Client: The target is a rubrerythrin diiron-binding domain-containing protein from unclassified Anaerolineae.

Target sequence: MAFLEAADIVDLAMQLEKNGEAFYRAAAKKAASSEIQSLFEDLADQEVKHYAVFSKLREDTRHRVLMSNEEWDWYVGYLNATVDSALFKGPDKALAAAEQVADEKEAVRMAIGFEKETLLFFYDMRDMVPAPDRSFVDKVVAEEKSHIRRLAGFL

Starting minibinder: QNLSPEQKKALEEAEKLKEEFDKKFEELLEGEGTDEQYEEVRKIIFEIFSIFMKYNLDPSDMPKMLFQ

Computed backbone of the complex, before any changes:
Amino acid sequence: MAFLEAADIVDLAMQLEKNGEAFYRAAAKKAASSEIQSLFEDLADQEVKHYAVFSKLREDTRHRVLMSNEEWDWYVGYLNATVDSALFKGPDKALAAAEQVADEKEAVRMAIGFEKETLLFFYDMRDMVPAPDRSFVDKVVAEEKSHIRRLAGFL
Amino acid sequence: QNLSPEQKKALEEAEKLKEEFDKKFEELLEGEGTDEQYEEVRKIIFEIFSIFMKYNLDPSDMPKMLFQ
């Protein structure tokens, strides 16, 4: 019998931040305008900071059981339906996504989709971490909203 | 598309919910982002997911529909 722990969700969040960093670094290299290039590099740097936040939270989530096998199967299906599978499948898929965009505006649109997916995922996390840690997740959620607004400014 | 009539109707329903999702998500992004606003958006996504599961549509198509 398998079960999902809060640490498993935090590990997923850490992987998403690594994949997001990889996407933004690759997209920055392809960006034609210096403004979009600079934005992508700044967003990549913020993903690194978010990774560090989640890494520290991970210690508080050890052995915290969240859900049964049945609940886990449903939740995995829900996640697959609400997040870009390329970014959840690993950094190779995130890099491939960045390589396949036709131009920097397409990269910005893909990034907005990514940020919306992760925003909703991080909001779900608020209920999965211990209550004292919730404010750190809230800050990441607020920063992901800011990413979306900044990206939308270039469309 | 080689979708059944039932599947095509289900996709039409999902697309109407996607329009509601877009509106509510934009409100969430422009405003404070209250718990109520996040829950409202999450419920719409769950409804769309439930339609996909009920009618055997491929849920891996949902992220593109929702976020592009």

Consultant: Every structure and binding outcome here is computed rather than measured.

Client: If I introduce F25L and P63I into the binder, does predicted binding go down?

Consultant: No, it goes up. In helix 3, P63 lies against target A81 and D84, whereas isoleucine reaches target Y78, A81, T82 and S85. Binder K64 and Q68 also pick up target S85. In helix 1, the smaller L25 keeps target K116 but gives up L119 and L120. Broader packing by I63 may outweigh that loss, though the replacements aren't separated. This becomes the parent, the design the next trial builds on.

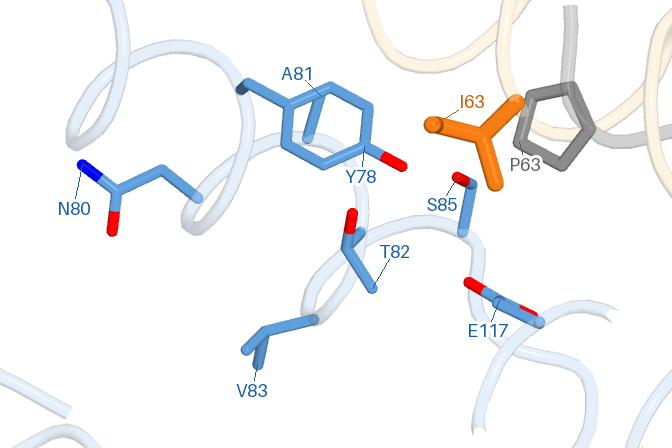
P63I near target Y78, A81, T82 and S85, with the old side chain gray, the new one orange and target residues blue. Only one of the repeated predictions is pictured each time, with dashes for its possible hydrogen bonds; the text counts only contacts that most of the models share.

Client: Is binding lost with S60L and I63A?

Consultant: Yes, predicted binding declines. In helix 3, S60 has a backbone hydrogen bond with target S85, while leucine only grazes target D84. A63 makes a backbone hydrogen bond to target A81 but lacks isoleucine's packing, probably because a methyl group is too short. Binder K64 and Q68 also lose target S85. The parent stays.

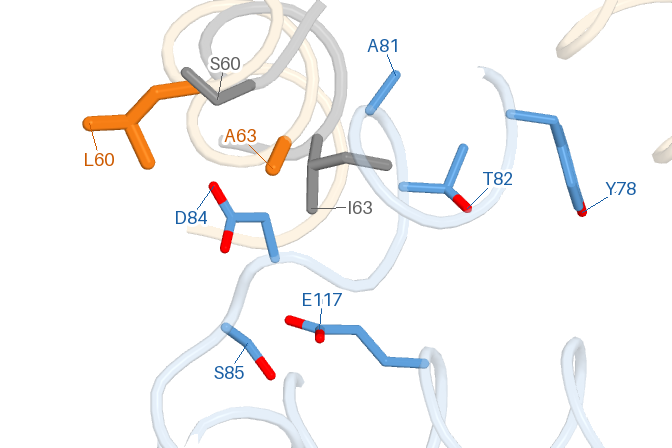
I63A and S60L beside target Y78, A81, D84 and S85.

Client: Would L28Y with Q68W be a gain or a loss for binding?

Consultant: A predicted loss, so neither is kept. Position 28 in helix 1 trades a backbone hydrogen bond to target K145 for packing against target Y123. At the binder's tail, tryptophan adds target M110, G113 and F114 but drops glutamine's hydrogen bond to the target S85 backbone. The added aromatic contact apparently doesn't repay what is lost.

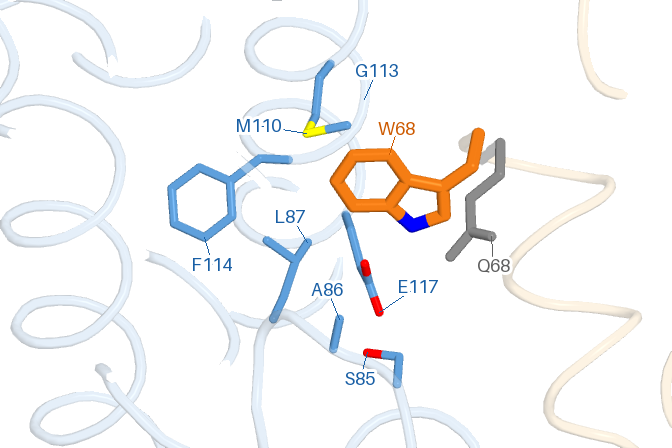
Q68W among target S85, L87, M110, G113 and F114.

Client: Is binding preserved, improved or reduced following L25D and S60Q?

Consultant: Sharply reduced in the prediction, and the parent stands. There, L25 rests against target K116 and S60 hydrogen-bonds with target S85. The variant has no reliable placement, so its contacts are unknown. Putting a charge where leucine packs may be costly, but S60Q could contribute.

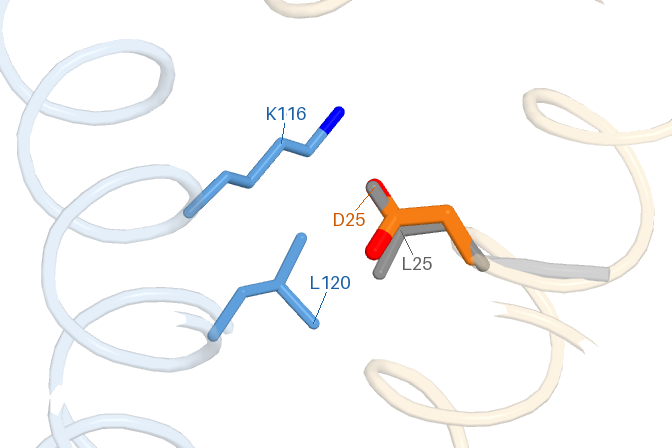
L25D near target K116 and L120, with the variant overlaid on the parent's pose.

Client: If I introduce L25E, F49Y and K64A, does binding go down?

Consultant: Yes, predicted binding drops steeply, and none is carried forward. The parent's L25 meets target K116, its F49 in helix 2 covers target W74, G77 and Y78, and its K64 touches target S85. How the variant docks is uncertain. A second acidic residue at 25 raises suspicion of charge there without proving it responsible.

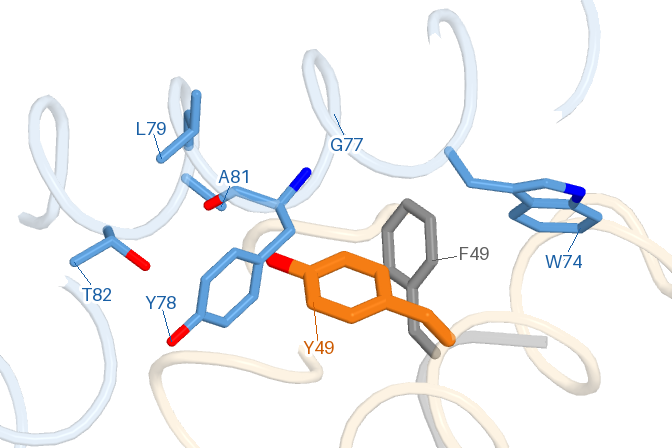
F49Y beside target W74, G77 and Y78.

Client: Is binding lost with R42N and F67L?

Consultant: Yes, modelled binding falls a long way. R42 in helix 2 forms a salt bridge with target D124, and F67 in helix 3 lies across target K116, E117 and L120. No dependable arrangement emerges for the variant, but neutral asparagine cannot make that bridge, and leucine offers less surface than phenylalanine. Either could matter, and the parent remains.

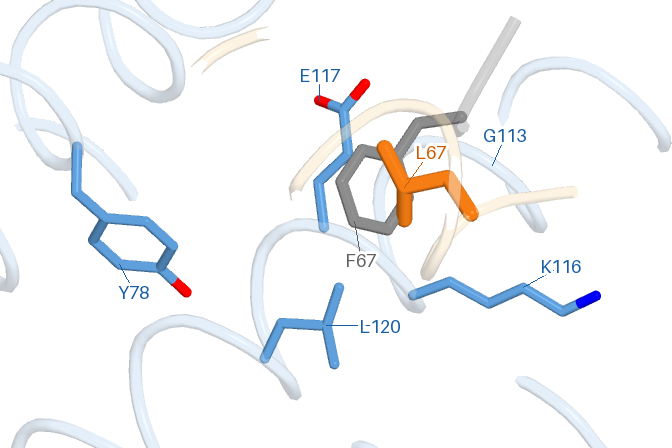
F67L near target G113, K116, E117 and L120.

Client: Would K64Q with F67Y be a gain or a loss?

Consultant: A large predicted loss, so both are dropped. Q64 has no stable contact where lysine meets target S85. Y67 leaves the target's K116, E117 and L120 for its A81 and a hydrogen bond to its N80 backbone. The binder shifts, and its F46 and M62 lose target Y78. The added hydroxyl may be poorly accommodated in phenylalanine's site.

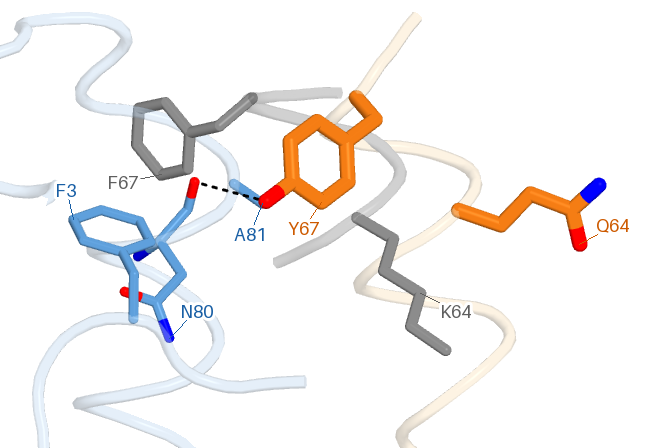
F67Y and K64Q with target F3, N80 and A81, the parent overlaid on the new pose.

Client: Is binding preserved, improved or reduced following L29I, E32D and S60K?

Consultant: Improved, by prediction. In helix 1, I29 retains leucine's contact with target I148 and backbone hydrogen bond to R149, and adds target K116 and L119. In the loop, D32 only brushes target K145, losing E32's backbone hydrogen bond. K60 exchanges serine's bond with target S85 for packing along A81 and D84. The extra packing plausibly outweighs the lost bonds, and all three enter the parent.

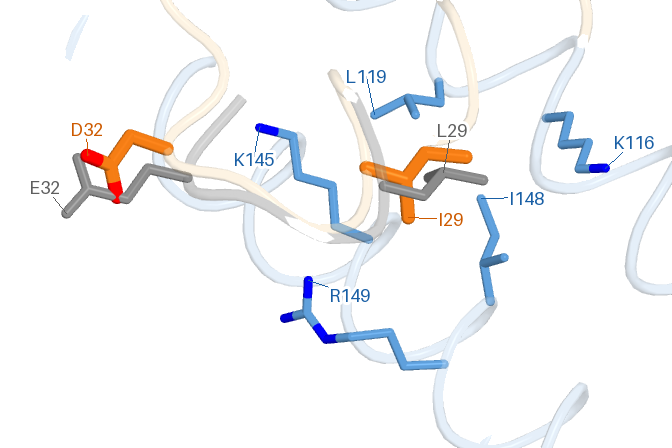
L29I and E32D near target K116, L119, K145, I148 and R149.

Client: If I introduce I29L and I63P, does binding go down?

Consultant: Yes, it is predicted to drop heavily. Both restore starting residues. L29 loses target L119 and the bond to R149, while P63 loses target Y78 and T82, and the binder moves. This suggests that at least one isoleucine helps seat the binder through its branched shape. The parent keeps both.

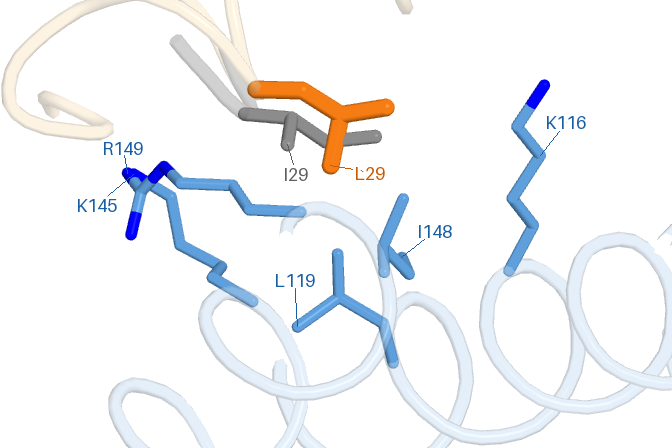
I29L beside target K116, L119, I148 and R149.

Client: Is binding lost with I45K, F46K and F67M?

Consultant: Yes, computed binding declines greatly, leaving the parent unchanged. In helix 2, K45 still meets target Y78 and adds a hydrogen bond, while K46 keeps target W74 and adds a salt bridge to E71. M67 leaves target K116 and L120 for L87, F88 and F114. These contacts don't readily explain so large a fall. Partly burying a charge at 45, or removing the ring at 67, may be the cost.

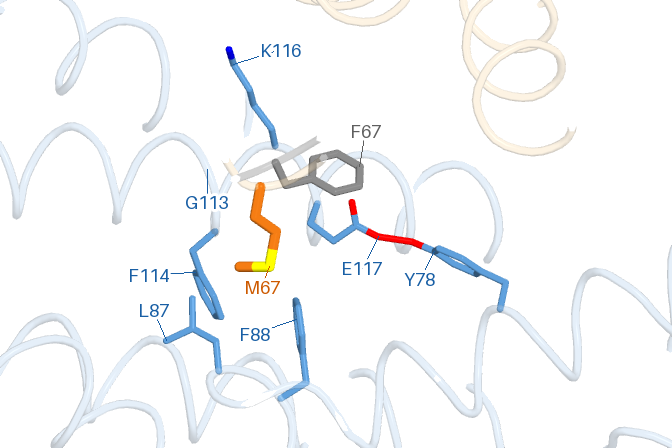
F67M among target L87, F88, F114, K116 and E117.

Client: Would E30M with E39Q be a gain or a loss?

Consultant: Neither one, as predicted binding is about the same. M30 in helix 1 leans on target R149 just as glutamate does. In helix 2, E39 has no consistent partner, and glutamine merely skims target D127. Little changes at the interface, and the parent stays.

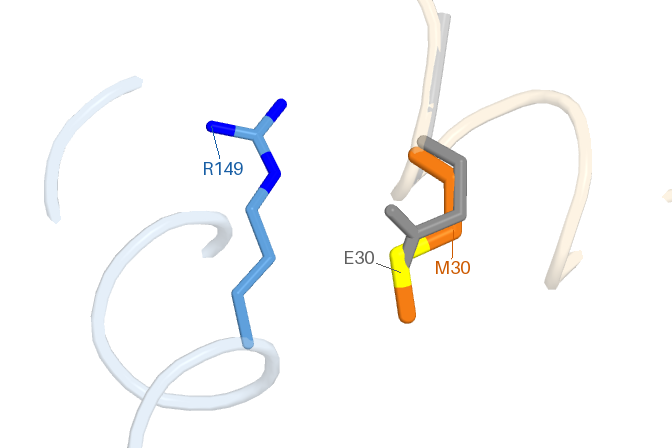
E30M beside target R149.

Client: Is binding preserved, improved or reduced following I29A, F49W and K60R?

Consultant: Reduced in the model, so none is kept. Alanine has only glancing contacts where I29 fits against target K116, L119 and I148. W49 covers the same target residues as phenylalanine, and R60 meets target D84 and S85 instead of A81 and D84. Lost bulk at 29 is the likeliest explanation, though it isn't isolated.

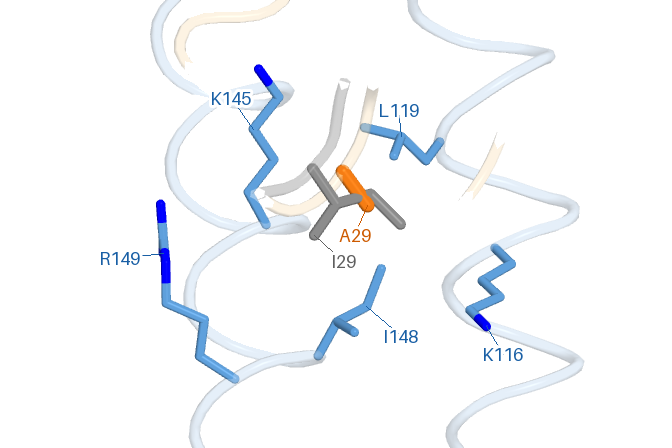
I29A near target K116, L119, K145, I148 and R149.

Client: If I introduce D35K, I45F and F49L, does binding go down?

Consultant: Yes, a large drop is predicted from these helix 2 replacements. Position 35 switches its salt bridge from target R126 to D127, and F45 meets target Y78 as isoleucine does. L49 keeps only target G77, losing W74 and Y78, and binder M62 also loses target Y78. A broad ring at 49 may be needed to span the glycine and reach those aromatics. The parent stands.

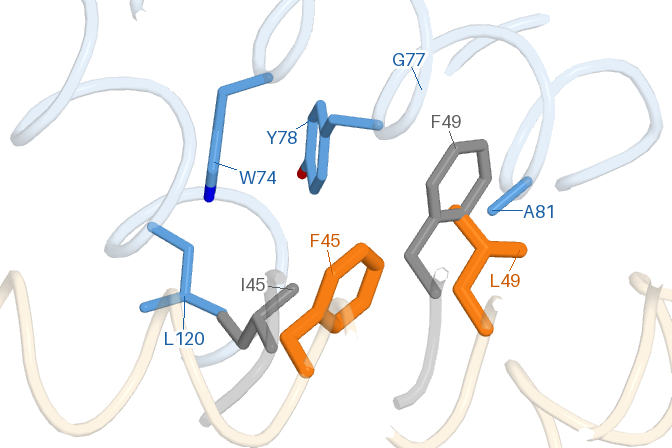
F49L and I45F near target W74, G77 and Y78.

Client: Is binding lost with L28M, F46Y and F49Y?

Consultant: No, predicted binding is preserved, though the parent isn't replaced. M28 keeps target Y123 but loses the backbone bond to K145. Y46 still meets target W74, and Y49 target W74, G77 and Y78, presumably because the rings remain. Tolerance of F49Y here points toward L25E or K64A in the earlier trial containing it.

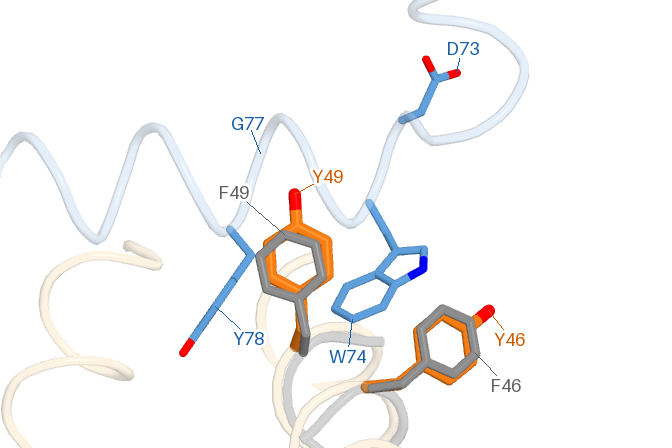
F49Y and F46Y beside target D73, W74, G77 and Y78.

Client: Would L25K with V41I be a gain or a loss?

Consultant: A large loss is expected, so both are discarded. K25 keeps target L120 but loses K116, while I41 in helix 2 meets target L120 as valine does. The binder repositions, gaining target Y75 while helix 1 sheds contacts with target L120, K145 and I148. Every trial with a charge at 25, of either sign, fares badly. That suggests a nonpolar site, although other replacements always come along.

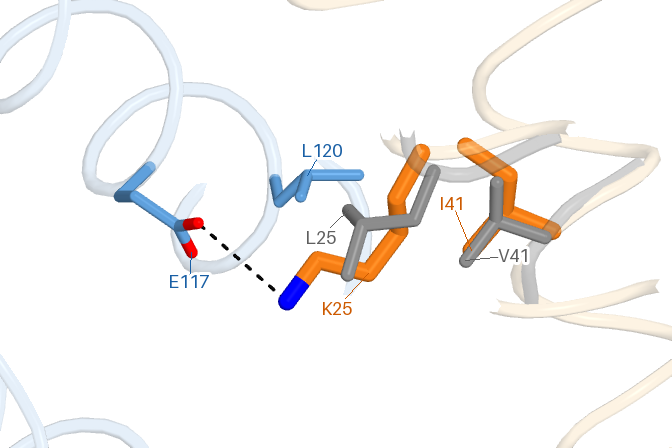
L25K and V41I with target E117 and L120, the parent overlaid on the new pose.

Client: Is binding preserved, improved or reduced following E30M and F46K?

Consultant: Predicted binding is improved, and both join the parent. M30 retains glutamate's contact with target R149. K46 rests on target W74 as phenylalanine does, and adds salt bridges to target E70 and E71. Lysine suits such a site, with a carbon chain for the ring and a charged tip for the acids. Since E30M changes little alongside E39Q, F46K probably drives the gain, and its earlier setback likely reflects I45K or F67M.

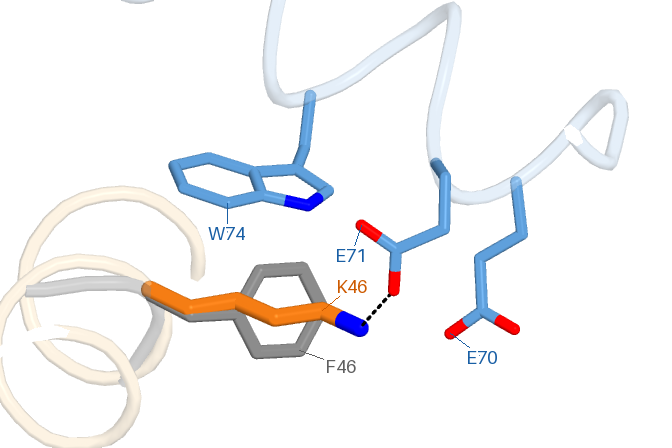
F46K beside target E70, E71 and W74.

Client: Which design comes out best overall?

Consultant: That one, carrying F25L, L29I, E30M, E32D, F46K, S60K and P63I. It is predicted to bind far better than the start, with a confidently modelled interface.

Its sequence: QNLSPEQKKALEEAEKLKEEFDKKLEELIMGDGTDEQYEEVRKIIKEIFSIFMKYNLDPKDMIKMLFQ

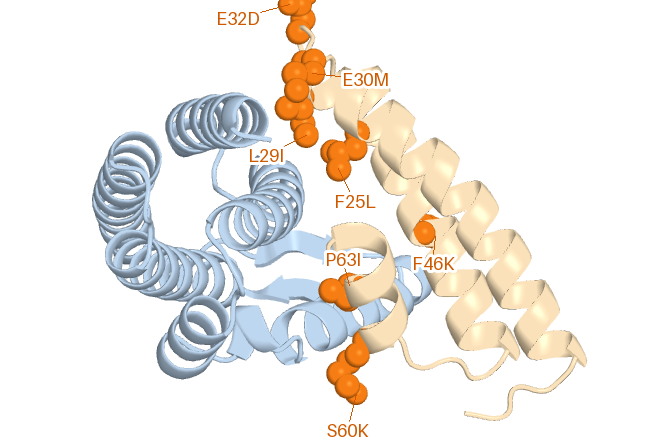
The final complex, with the target pale blue, the binder pale orange and side chains that differ from the start as orange spheres.

Client: What does this target want from a binder?

Consultant: The predictions favor nonpolar packing on two target patches. Around target K116, L119, L120 and I148, they favor leucine at binder position 25, isoleucine at 29 and phenylalanine at 67. Along target W74 to T82, they favor isoleucine at binder positions 45 and 63, and phenylalanine or tyrosine at 49. Complementary charges complete the interface: binder D35 with target R126, binder R42 with target D124, and binder K46 with target E70 and E71.

Because replacements come in groups, the cautions are inferences. The predictions disfavor charge at binder position 25, shrinking 29 or 63, removing the ring at 49, and replacing F67 with leucine, methionine or even tyrosine.